Q: The target is deoxyuridine 5'-triphosphate nucleotidohydrolase, with this sequence: MITVNRQSADNTDTSVQLKRLDPGLPVPTRAHHDDAGVDLYCTDAVHLAPGERALVGTGIAVALPPGTVGLIHPRSGLAARQGLSIVNAPGTVDAGYRGEIKVALINLDPREDIDLPRGSRIAQLLVQRVELVDFIEVDELDETERGEGGHGSTGVETHLPPLA

The starting minibinder is: SRLEDEKELALVLLKNEVERFLDVDEGSERENRYVARLKRALKGAKTVAEVHAALARFIREVAAEAARLRRQ

Structure prediction before any mutation:
């Protein structure tokens, strides 16, 4: 039998440092290689009556690269069917944040409780690029062909050097 | 107890991995009967051995179905 060792040469800038704060939980990974996000697990059992919310730890912390953001989304199937959601979906993990990722779960079902034992998959984490723009105040916005209804080019007068 | 908590966690993590591998979402509209039976068995499983038995049954059922389809 031939075992193929496919040690990837894919040494990409997309690597993210992760610290397991709860060593009893697995390191989050994608279930399938092309999934947009990774599952997050709860550190403690959670009980949510209808309408109840709780801030739940995931037992991990990450060091996101500058220019990226972490987004905490509900799990699609479970959310649609059981009403488990996230109060501030998508939750934002700033690149400078080093604390435990926590998830603000809410039970949106009007009648049924939600019970999740420790280790349940409670959310998914996506990491994506984000523009860190500097806003420049102007008195007027440049006109476009669209303006209020079309496509066009913007003018060039909009950029001024920052005041130091 | 702590031992009982550790066994419950191991069971939850095992169920998670089976579900992730099979891409089994609860109540999918296109869920076939073998997946539905597996999901019910996983929900009721209280031991790792019961999870293993449920998975073994599922594999046998899928293999038998595949054999039937090849004969058509």
């Amino acid at each position: 039998m031939i075992t193929v060792n496919r040690q990837s040469a894919d040494n990409t800038d997309t690597s993210v440092q992760l610290k397991r704060l709860d060593p009893g939980l697995p390191v989050p990974t994608r279930a399938h290689h092309d999934d947009a996000g990774v599952d997050l697990y709860c550190t403690d059992a959670v009980h949510l009556a209808p309408g109840e919310r709780a801030l739940v730890g995931t037992g991990i912390a990450v060091a996101l690269p500058p220019g990226t953001v972490g987004l905490i989304h509900p799990r699609s199937g479970l959310a649609a069917r059981q009403g488990l959601s996230i109060v501030n979906a998508p939750g934002t993990v700033d690149a400078g944040y080093r604390g435990e990722i926590k998830v603000a779960l809410i039970n949106l079902d009007p009648r049924e409780d939600i019970d999740l034992p420790r280790g349940s998959r409670i959310a998914q984490l996506l990491v994506q690029r984000v523009e860190l723009v500097d806003f420049i105040e102007v008195d007027e916005l440049d006109e476009t062909e669209r303006g209020e209804g079309g496509h066009g080019s913007t003018g060039v007068e909009t950029h001024l050097p920052p005041l130091a | 107890s702590r031992l009982e908590d550790e066994k419950e966690l191991a069971l939850v993590l095992l169920k998670n991995e089976v579900e992730r591998f099979l891409d089994v979402d609860e109540g999918s509209e296109r869920e076939n009967r073998y997946v539905a039976r597996l999901k019910r068995a996983l929900k009721g499983a209280k031991t790792v051995a019961e999870v293993h038995a449920a998975l073994a049954r599922f594999i046998r059922e899928v293999a038998a179905e595949a054999a039937r389809l090849r004969r058509q």

A: All structures and changes in binding described here are computed predictions, and none is a measurement.

Q: Is E8W with R20Y and G27W an upgrade over the starting binder, our initial reference?

A: No, it's a predicted downgrade, with no reliable placement on the target. In the reference, R20 on the binder's first helix hydrogen-bonds to target T29, lies against A31 and R121, and forms a salt bridge with D39. Tyrosine lacks the charge for that bridge. Binder E8 and G27 only graze target P117 and R81, respectively, so losing R20 is a plausible cause, though the tryptophans may contribute.

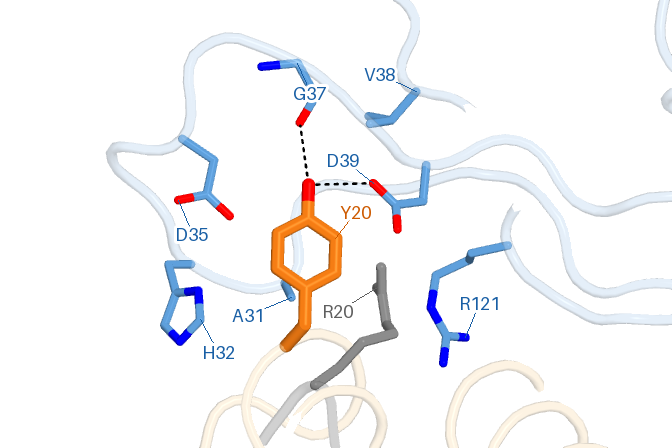
R20Y is shown near target A31, D39 and R121, with the old side chain gray, the new one orange and target residues blue. Each close-up shows one of several predicted models, with close polar atoms joined by dashes; the discussion ignores those that don't recur across predictions.

Q: How does predicted affinity change with L9Y?

A: It falls, and the binding arrangement becomes uncertain. Binder L9, in the first helix, rests against target R118. A larger ring with a polar tip may fit there less well than leucine.

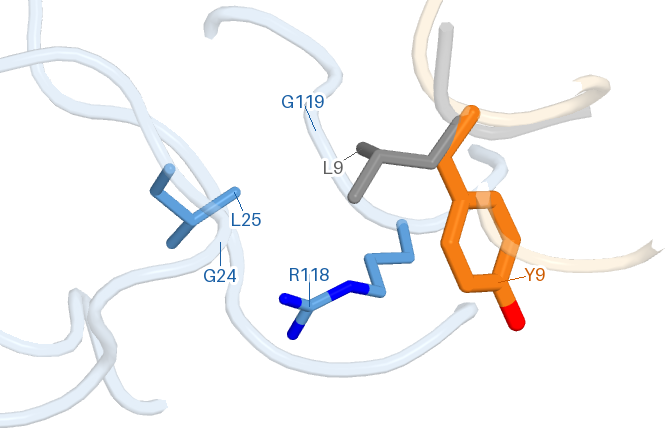
L9Y is shown with target G24, L25, R118 and G119.

Q: How does E26Q stack up against the reference?

A: Roughly level in the predictions. E26, in the loop after the binder's first helix, only brushes target R81, and glutamine makes no lasting contact. The charge seems to contribute little in this design.

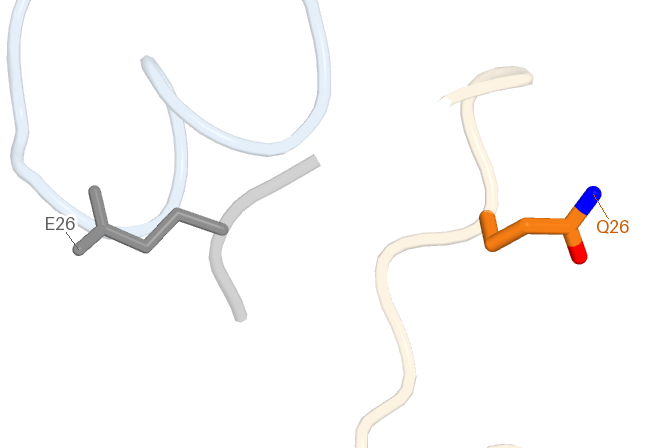
E26Q is shown with the old binder laid onto the new pose and no target residue close enough to draw.

Q: Is L9N with V12F and E26A better, worse or a tie?

A: Worse, as modelled, and no dependable pose emerges. Binder V12, in the first helix, fits against target P117 and G119, where phenylalanine may be too bulky. Asparagine also makes L9's contact point with target R118 polar, while alanine removes a marginal loop contact. Their effects cannot be separated.

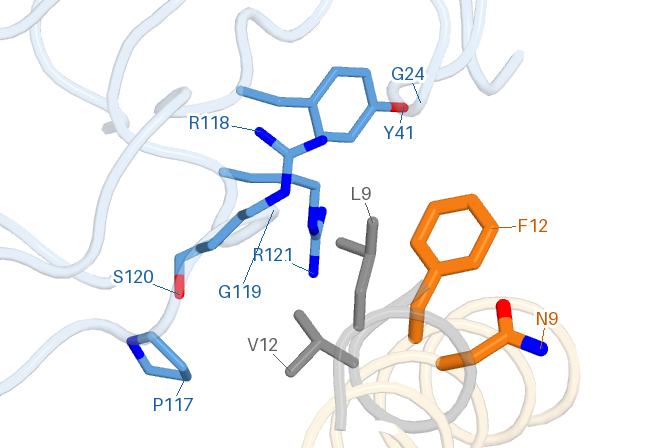
V12F and L9N are shown near target P117, R118 and G119, with the variant laid onto the earlier design's pose.

Q: After L9V, R20A and E26N, how well is the binder expected to bind?

A: Probably less well than before, and its placement is unresolved. Alanine cannot supply R20's side-chain bonds to target T29 and D39, and valine has less reach than leucine toward target R118. Either could matter more than the lightly engaged loop position.

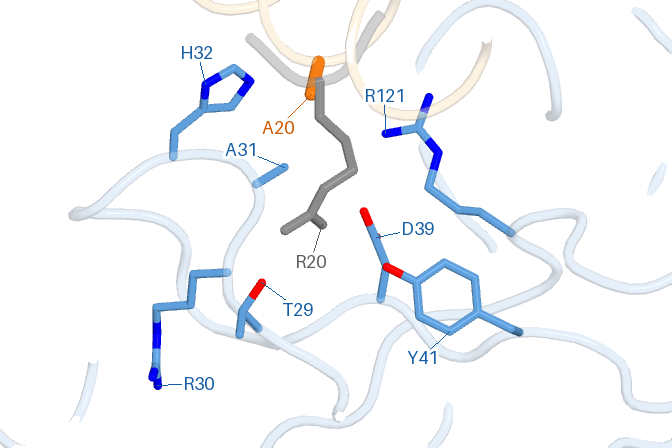
R20A is shown with target T29, A31, D39 and R121.

Q: If L13A, D23Y and E26D were the only differences from the reference, would binding remain the same?

A: No, it is predicted to decrease, without a trustworthy pose. L13, in the binder's first helix, covers target P26, and alanine offers much less hydrophobic surface. In the binder's loop, D23 lies against target H32 and becomes much bulkier, while E26 is shortened. No single cause stands out.

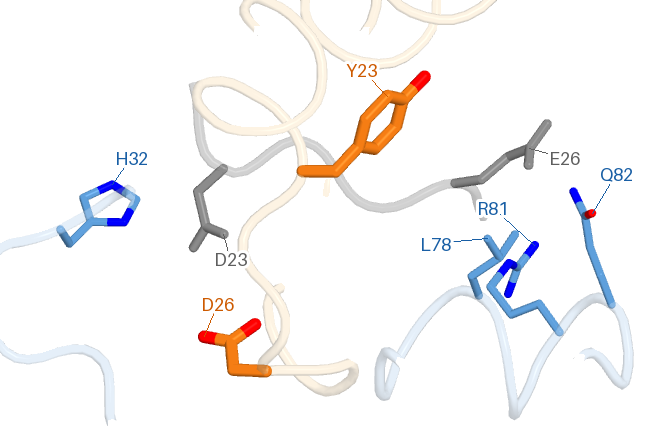
E26D and D23Y are shown near target H32, L78 and R81, with the variant laid onto the earlier design's pose.

Q: Is E26R an upgrade over the reference?

A: No, it's a sideways move in predicted binding. The faint contact with target R81 disappears and nothing steady replaces it. Even reversing the charge is tolerated, suggesting that this loop position is peripheral in the current pose.

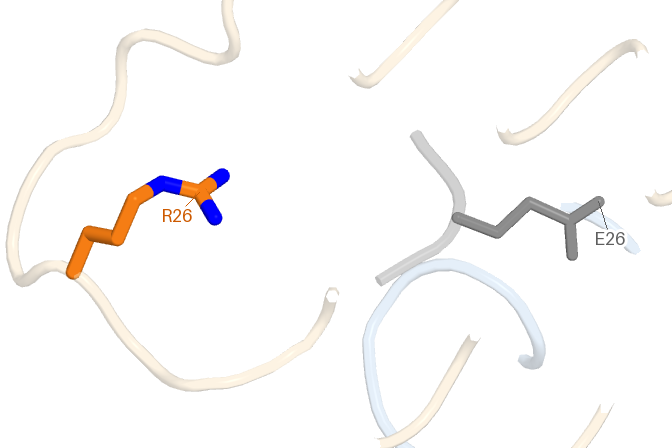
E26R is shown with the old binder laid onto the new pose and no target residue within drawing range.

Q: What happens to predicted affinity with E19G?

A: It falls, and the binder has no well-defined position. E19, late in the binder's first helix, forms a salt bridge with target R121. Glycine removes that acid and tends to loosen helices, and either effect could explain the loss.

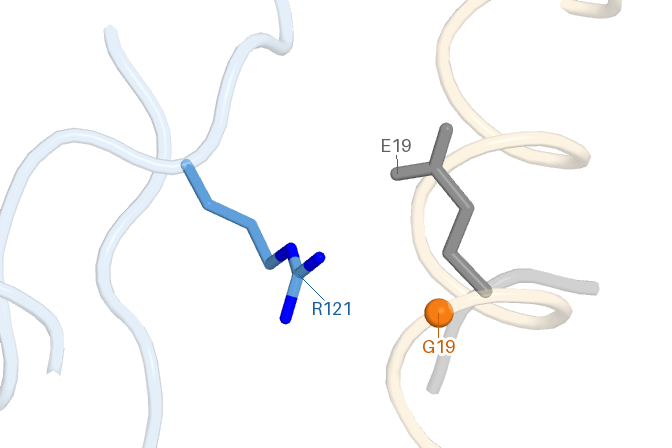
E19G is shown beside target R121.

Q: How does L38Y compare with the reference?

A: Far ahead in predicted binding, so it becomes the reference. Neither leucine nor tyrosine at this position in the binder's second helix holds a contact with the target. Elsewhere, binder N16 gains a hydrogen bond to target R121, binder F21 meets target A31, and binder D23 hydrogen-bonds to target H32, although R20 loses its bridge to target D39. Tyrosine may act indirectly, by changing how the binder presents its first helix and loop.

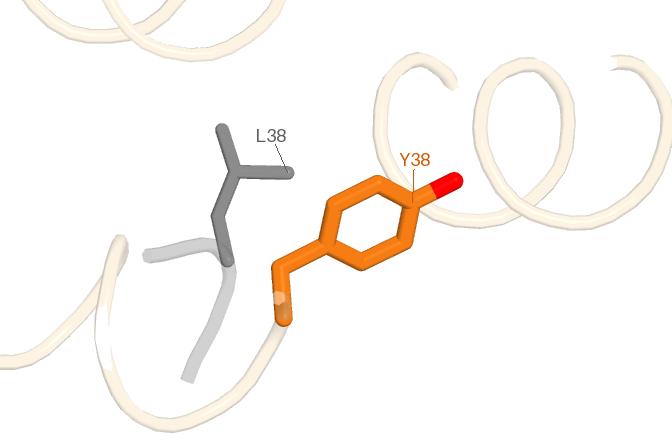
L38Y is shown with the old binder laid onto the new pose and no target residue near enough to appear.

Q: Would you tag F58L as better, worse or a tie?

A: Better, by prediction, and it is carried forward alongside L38Y. Position 58, in the binder's third helix, has no stable target contact with either side chain. A salt bridge that binder E26 has by now formed with target R81 is lost. These contacts do not explain the gain.

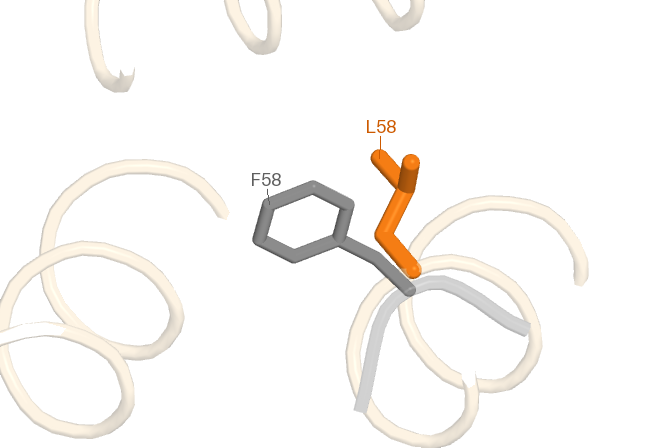
F58L is shown with no target residue close enough to draw.

Q: After E8N, D25E and R30E, how well should the binder bind?

A: Probably about as well as before, so none is kept. The longer acid at binder loop position 25 reaches target R81 for a salt bridge, and R20 gains a backbone hydrogen bond with target H32. Binder position 8 gives up its glancing contact with target P117, and position 30, in the second helix, stays unengaged. Added bonds need not improve a prediction.

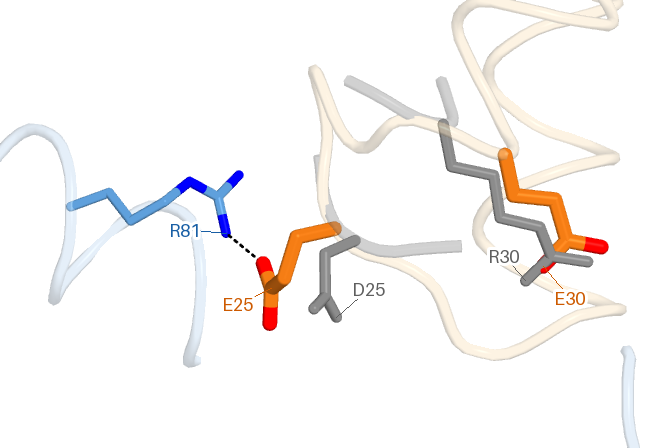
D25E and R30E are shown with target R81.

Q: With R20Q, E26P and Y38M as the only differences, would binding remain the same?

A: No, it is predicted to decrease sharply, leaving no credible pose. Glutamine is shorter than R20 and uncharged, which may disrupt the contacts around target T29. Binder E26 now bridges to target R75 and R121 and leans on L78, and proline cannot make those bridges. The beneficial Y38 goes too, so all three are suspects.

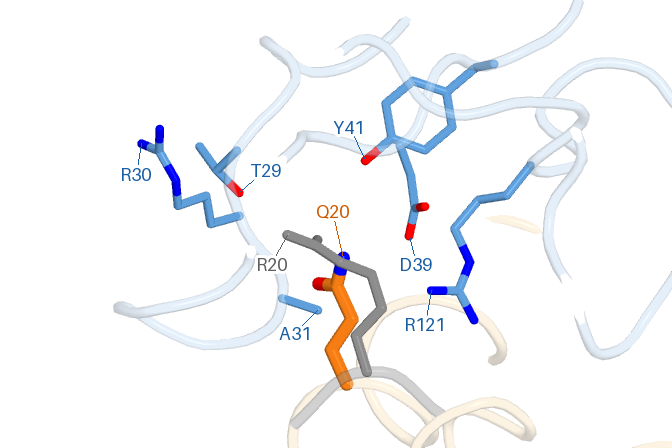
R20Q is shown with target T29, A31, D39 and R121.

Q: Is R20T alone an upgrade?

A: No, it's a large predicted downgrade, and the binder shifts on the target. Threonine still touches target A31 and hydrogen-bonds to R121, but the bonds to T29's side chain and backbone are gone. This single substitution suggests that arginine's reach and multiple hydrogen-bond donors hold the pose, consistent with the losses in every other variant that replaces it.

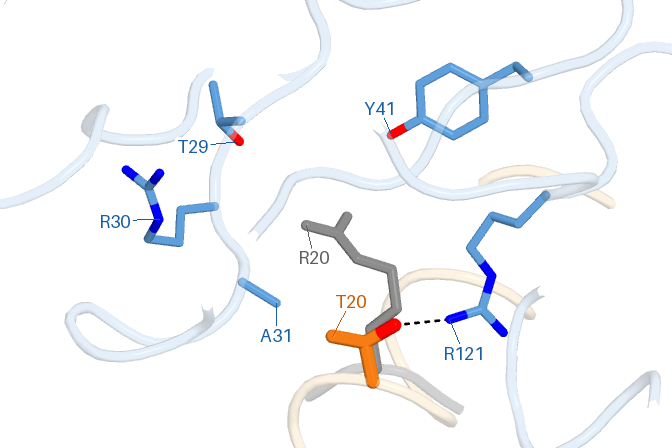
R20T is shown with target T29, A31 and R121.

Q: Describe the change in predicted affinity from L13I, E26D and R70N.

A: It falls steeply, with no convincing placement. Isoleucine branches nearer the backbone than leucine and may fit target P26 differently. Aspartate keeps E26's charge but may fall short of target R75 and R121. R70, in the binder's third helix, only skims target A31 and H32. The blame cannot be assigned.

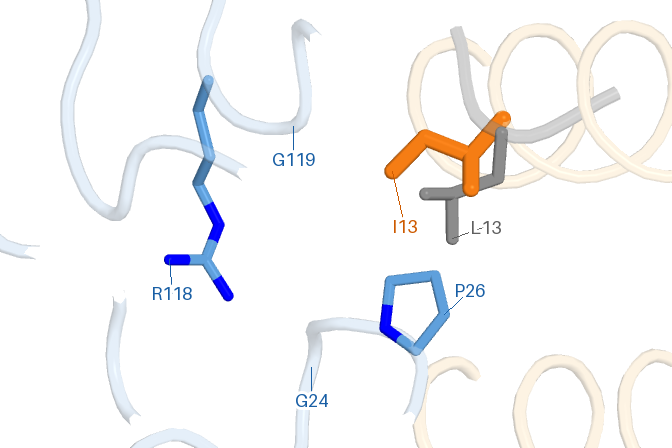
L13I is shown with target G24, P26, R118 and G119.

Q: How does F21K with R30E and I59T stack up?

A: Ahead in the predictions, and all three enter the reference. Lysine at binder position 21, in the first helix, keeps phenylalanine's contact with target A31, presumably through its hydrocarbon stem. Binder positions 30 and 59, in the second and third helices, make no steady target contact before or after. R20 regains its bridge to target D39 and adds a backbone hydrogen bond with H32. That may underlie the gain, but no substitution can claim it alone.

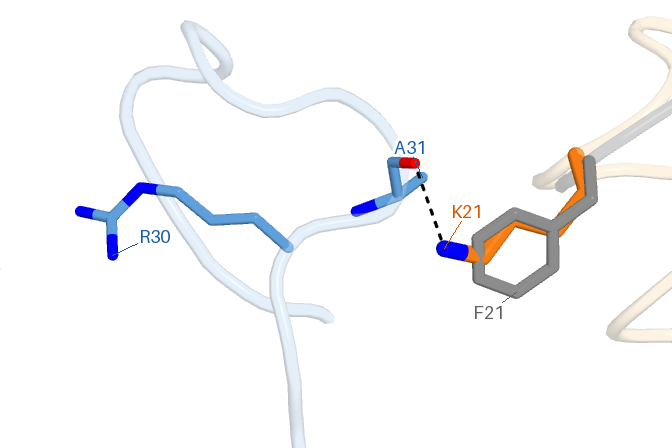
F21K is shown beside target R30 and A31.

Q: Is E8L with L9A and E26K better, worse or a tie?

A: Much worse, as computed, and the pose is in doubt. Binder E8 is marginal, but alanine trims L9's contact with target R118. E26 pairs with target R75 and touches L78, so lysine could bring repulsion. The earlier tolerance of a positive charge here comes from a design lacking that salt bridge.

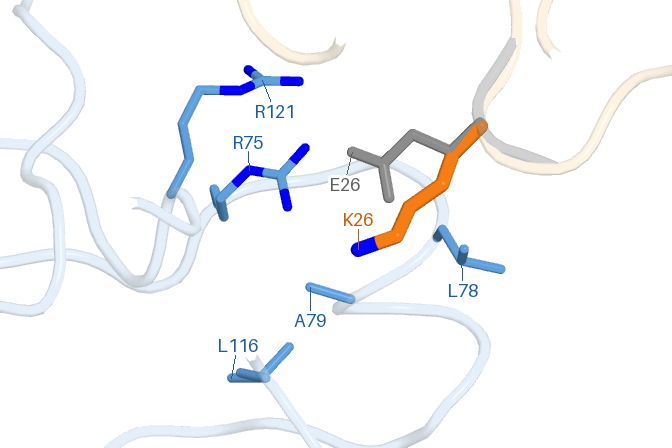
E26K is shown near target R75, L78 and R121, with the variant laid onto the earlier design's pose.

Q: After E8D, K21E and E26Q, how well is the binder expected to bind?

A: Probably far less well than before. Binder positions 8 and 21 lose touch with target P117 and A31, respectively. Glutamine at 26 trades the R75 bridge and L78 contact for a hydrogen bond to target R81. Binder R20 also loses its bonds to target D39, H32 and the T29 backbone. E26Q is neutral in the starting design, so either its role has changed or its companions drive this loss.

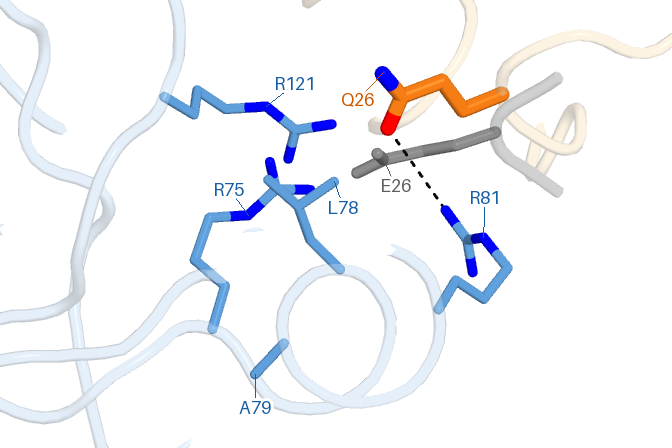
E26Q is shown with target R75, L78, R81 and R121.

Q: Would binding remain the same with only V12S, D23Y and R70T?

A: No, a large decrease is predicted. Serine at binder position 12 hydrogen-bonds to the backbone of target R118 and still touches G119, but loses P117. Tyrosine at 23 keeps a hydrogen bond to target H32 and also lies against it, binder N16 picks up target Y41, and position 70 stays unengaged. Losing valine's hydrophobic fit may outweigh these additions, but the contacts do not settle it.

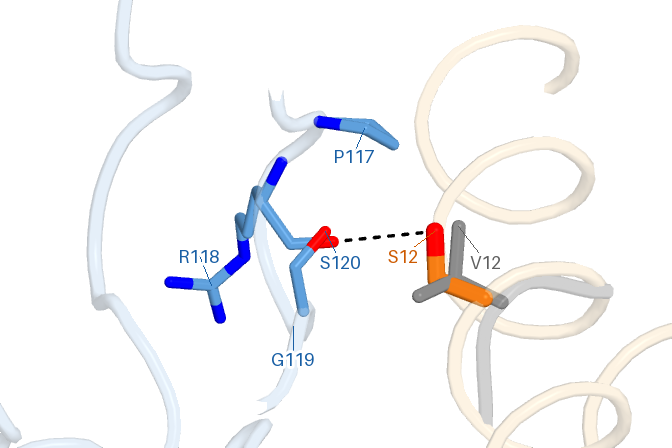
V12S is shown with target P117, R118, G119 and S120.

Q: Which design is best overall?

A: The one carrying L38Y, F58L, F21K, R30E and I59T. It has a confidently modelled interface and far better predicted binding than the start: SRLEDEKELALVLLKNEVERKLDVDEGSEEENRYVARYKRALKGAKTVAEVHAALARLTREVAAEAARLRRQ

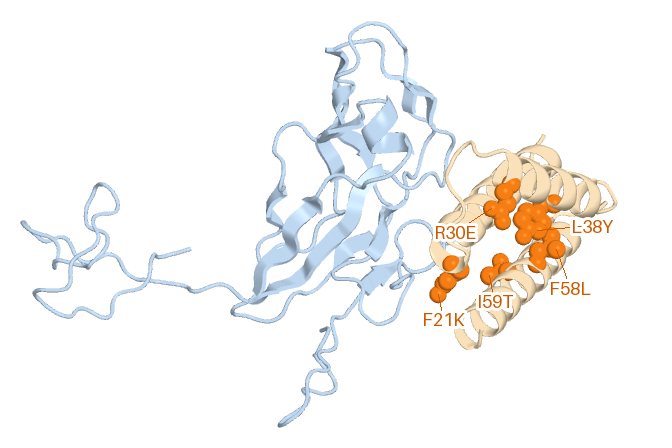
The final complex shows the target in pale blue, the binder in pale orange and side chains that differ from the start as orange spheres.

Q: What does this target want from a binder?

A: The predictions favor a helix laid along the target's loops, with modest hydrophobic side chains at one end: binder L9 against target R118, V12 against P117 and G119, and L13 against P26. Tyrosine at 9 is unfavorable, while the evidence for 12 and 13 comes only from combined substitutions.

Further along, they favor polar contacts. Binder N16 hydrogen-bonds to the target's G119 backbone, and E19 pairs with target R121. Binder R20 is central, bonding to target T29, R30, H32 and D39, while K21 rests against target A31. In the binder's loop, D23 hydrogen-bonds to target H32, and E26 meets target R75 and L78.

The predictions argue against replacing R20, putting glycine at 19, or changing E26 once it pairs with R75, though that last lesson also rests on combined substitutions. They favor keeping Y38 and L58, which help without any steady target contact of their own.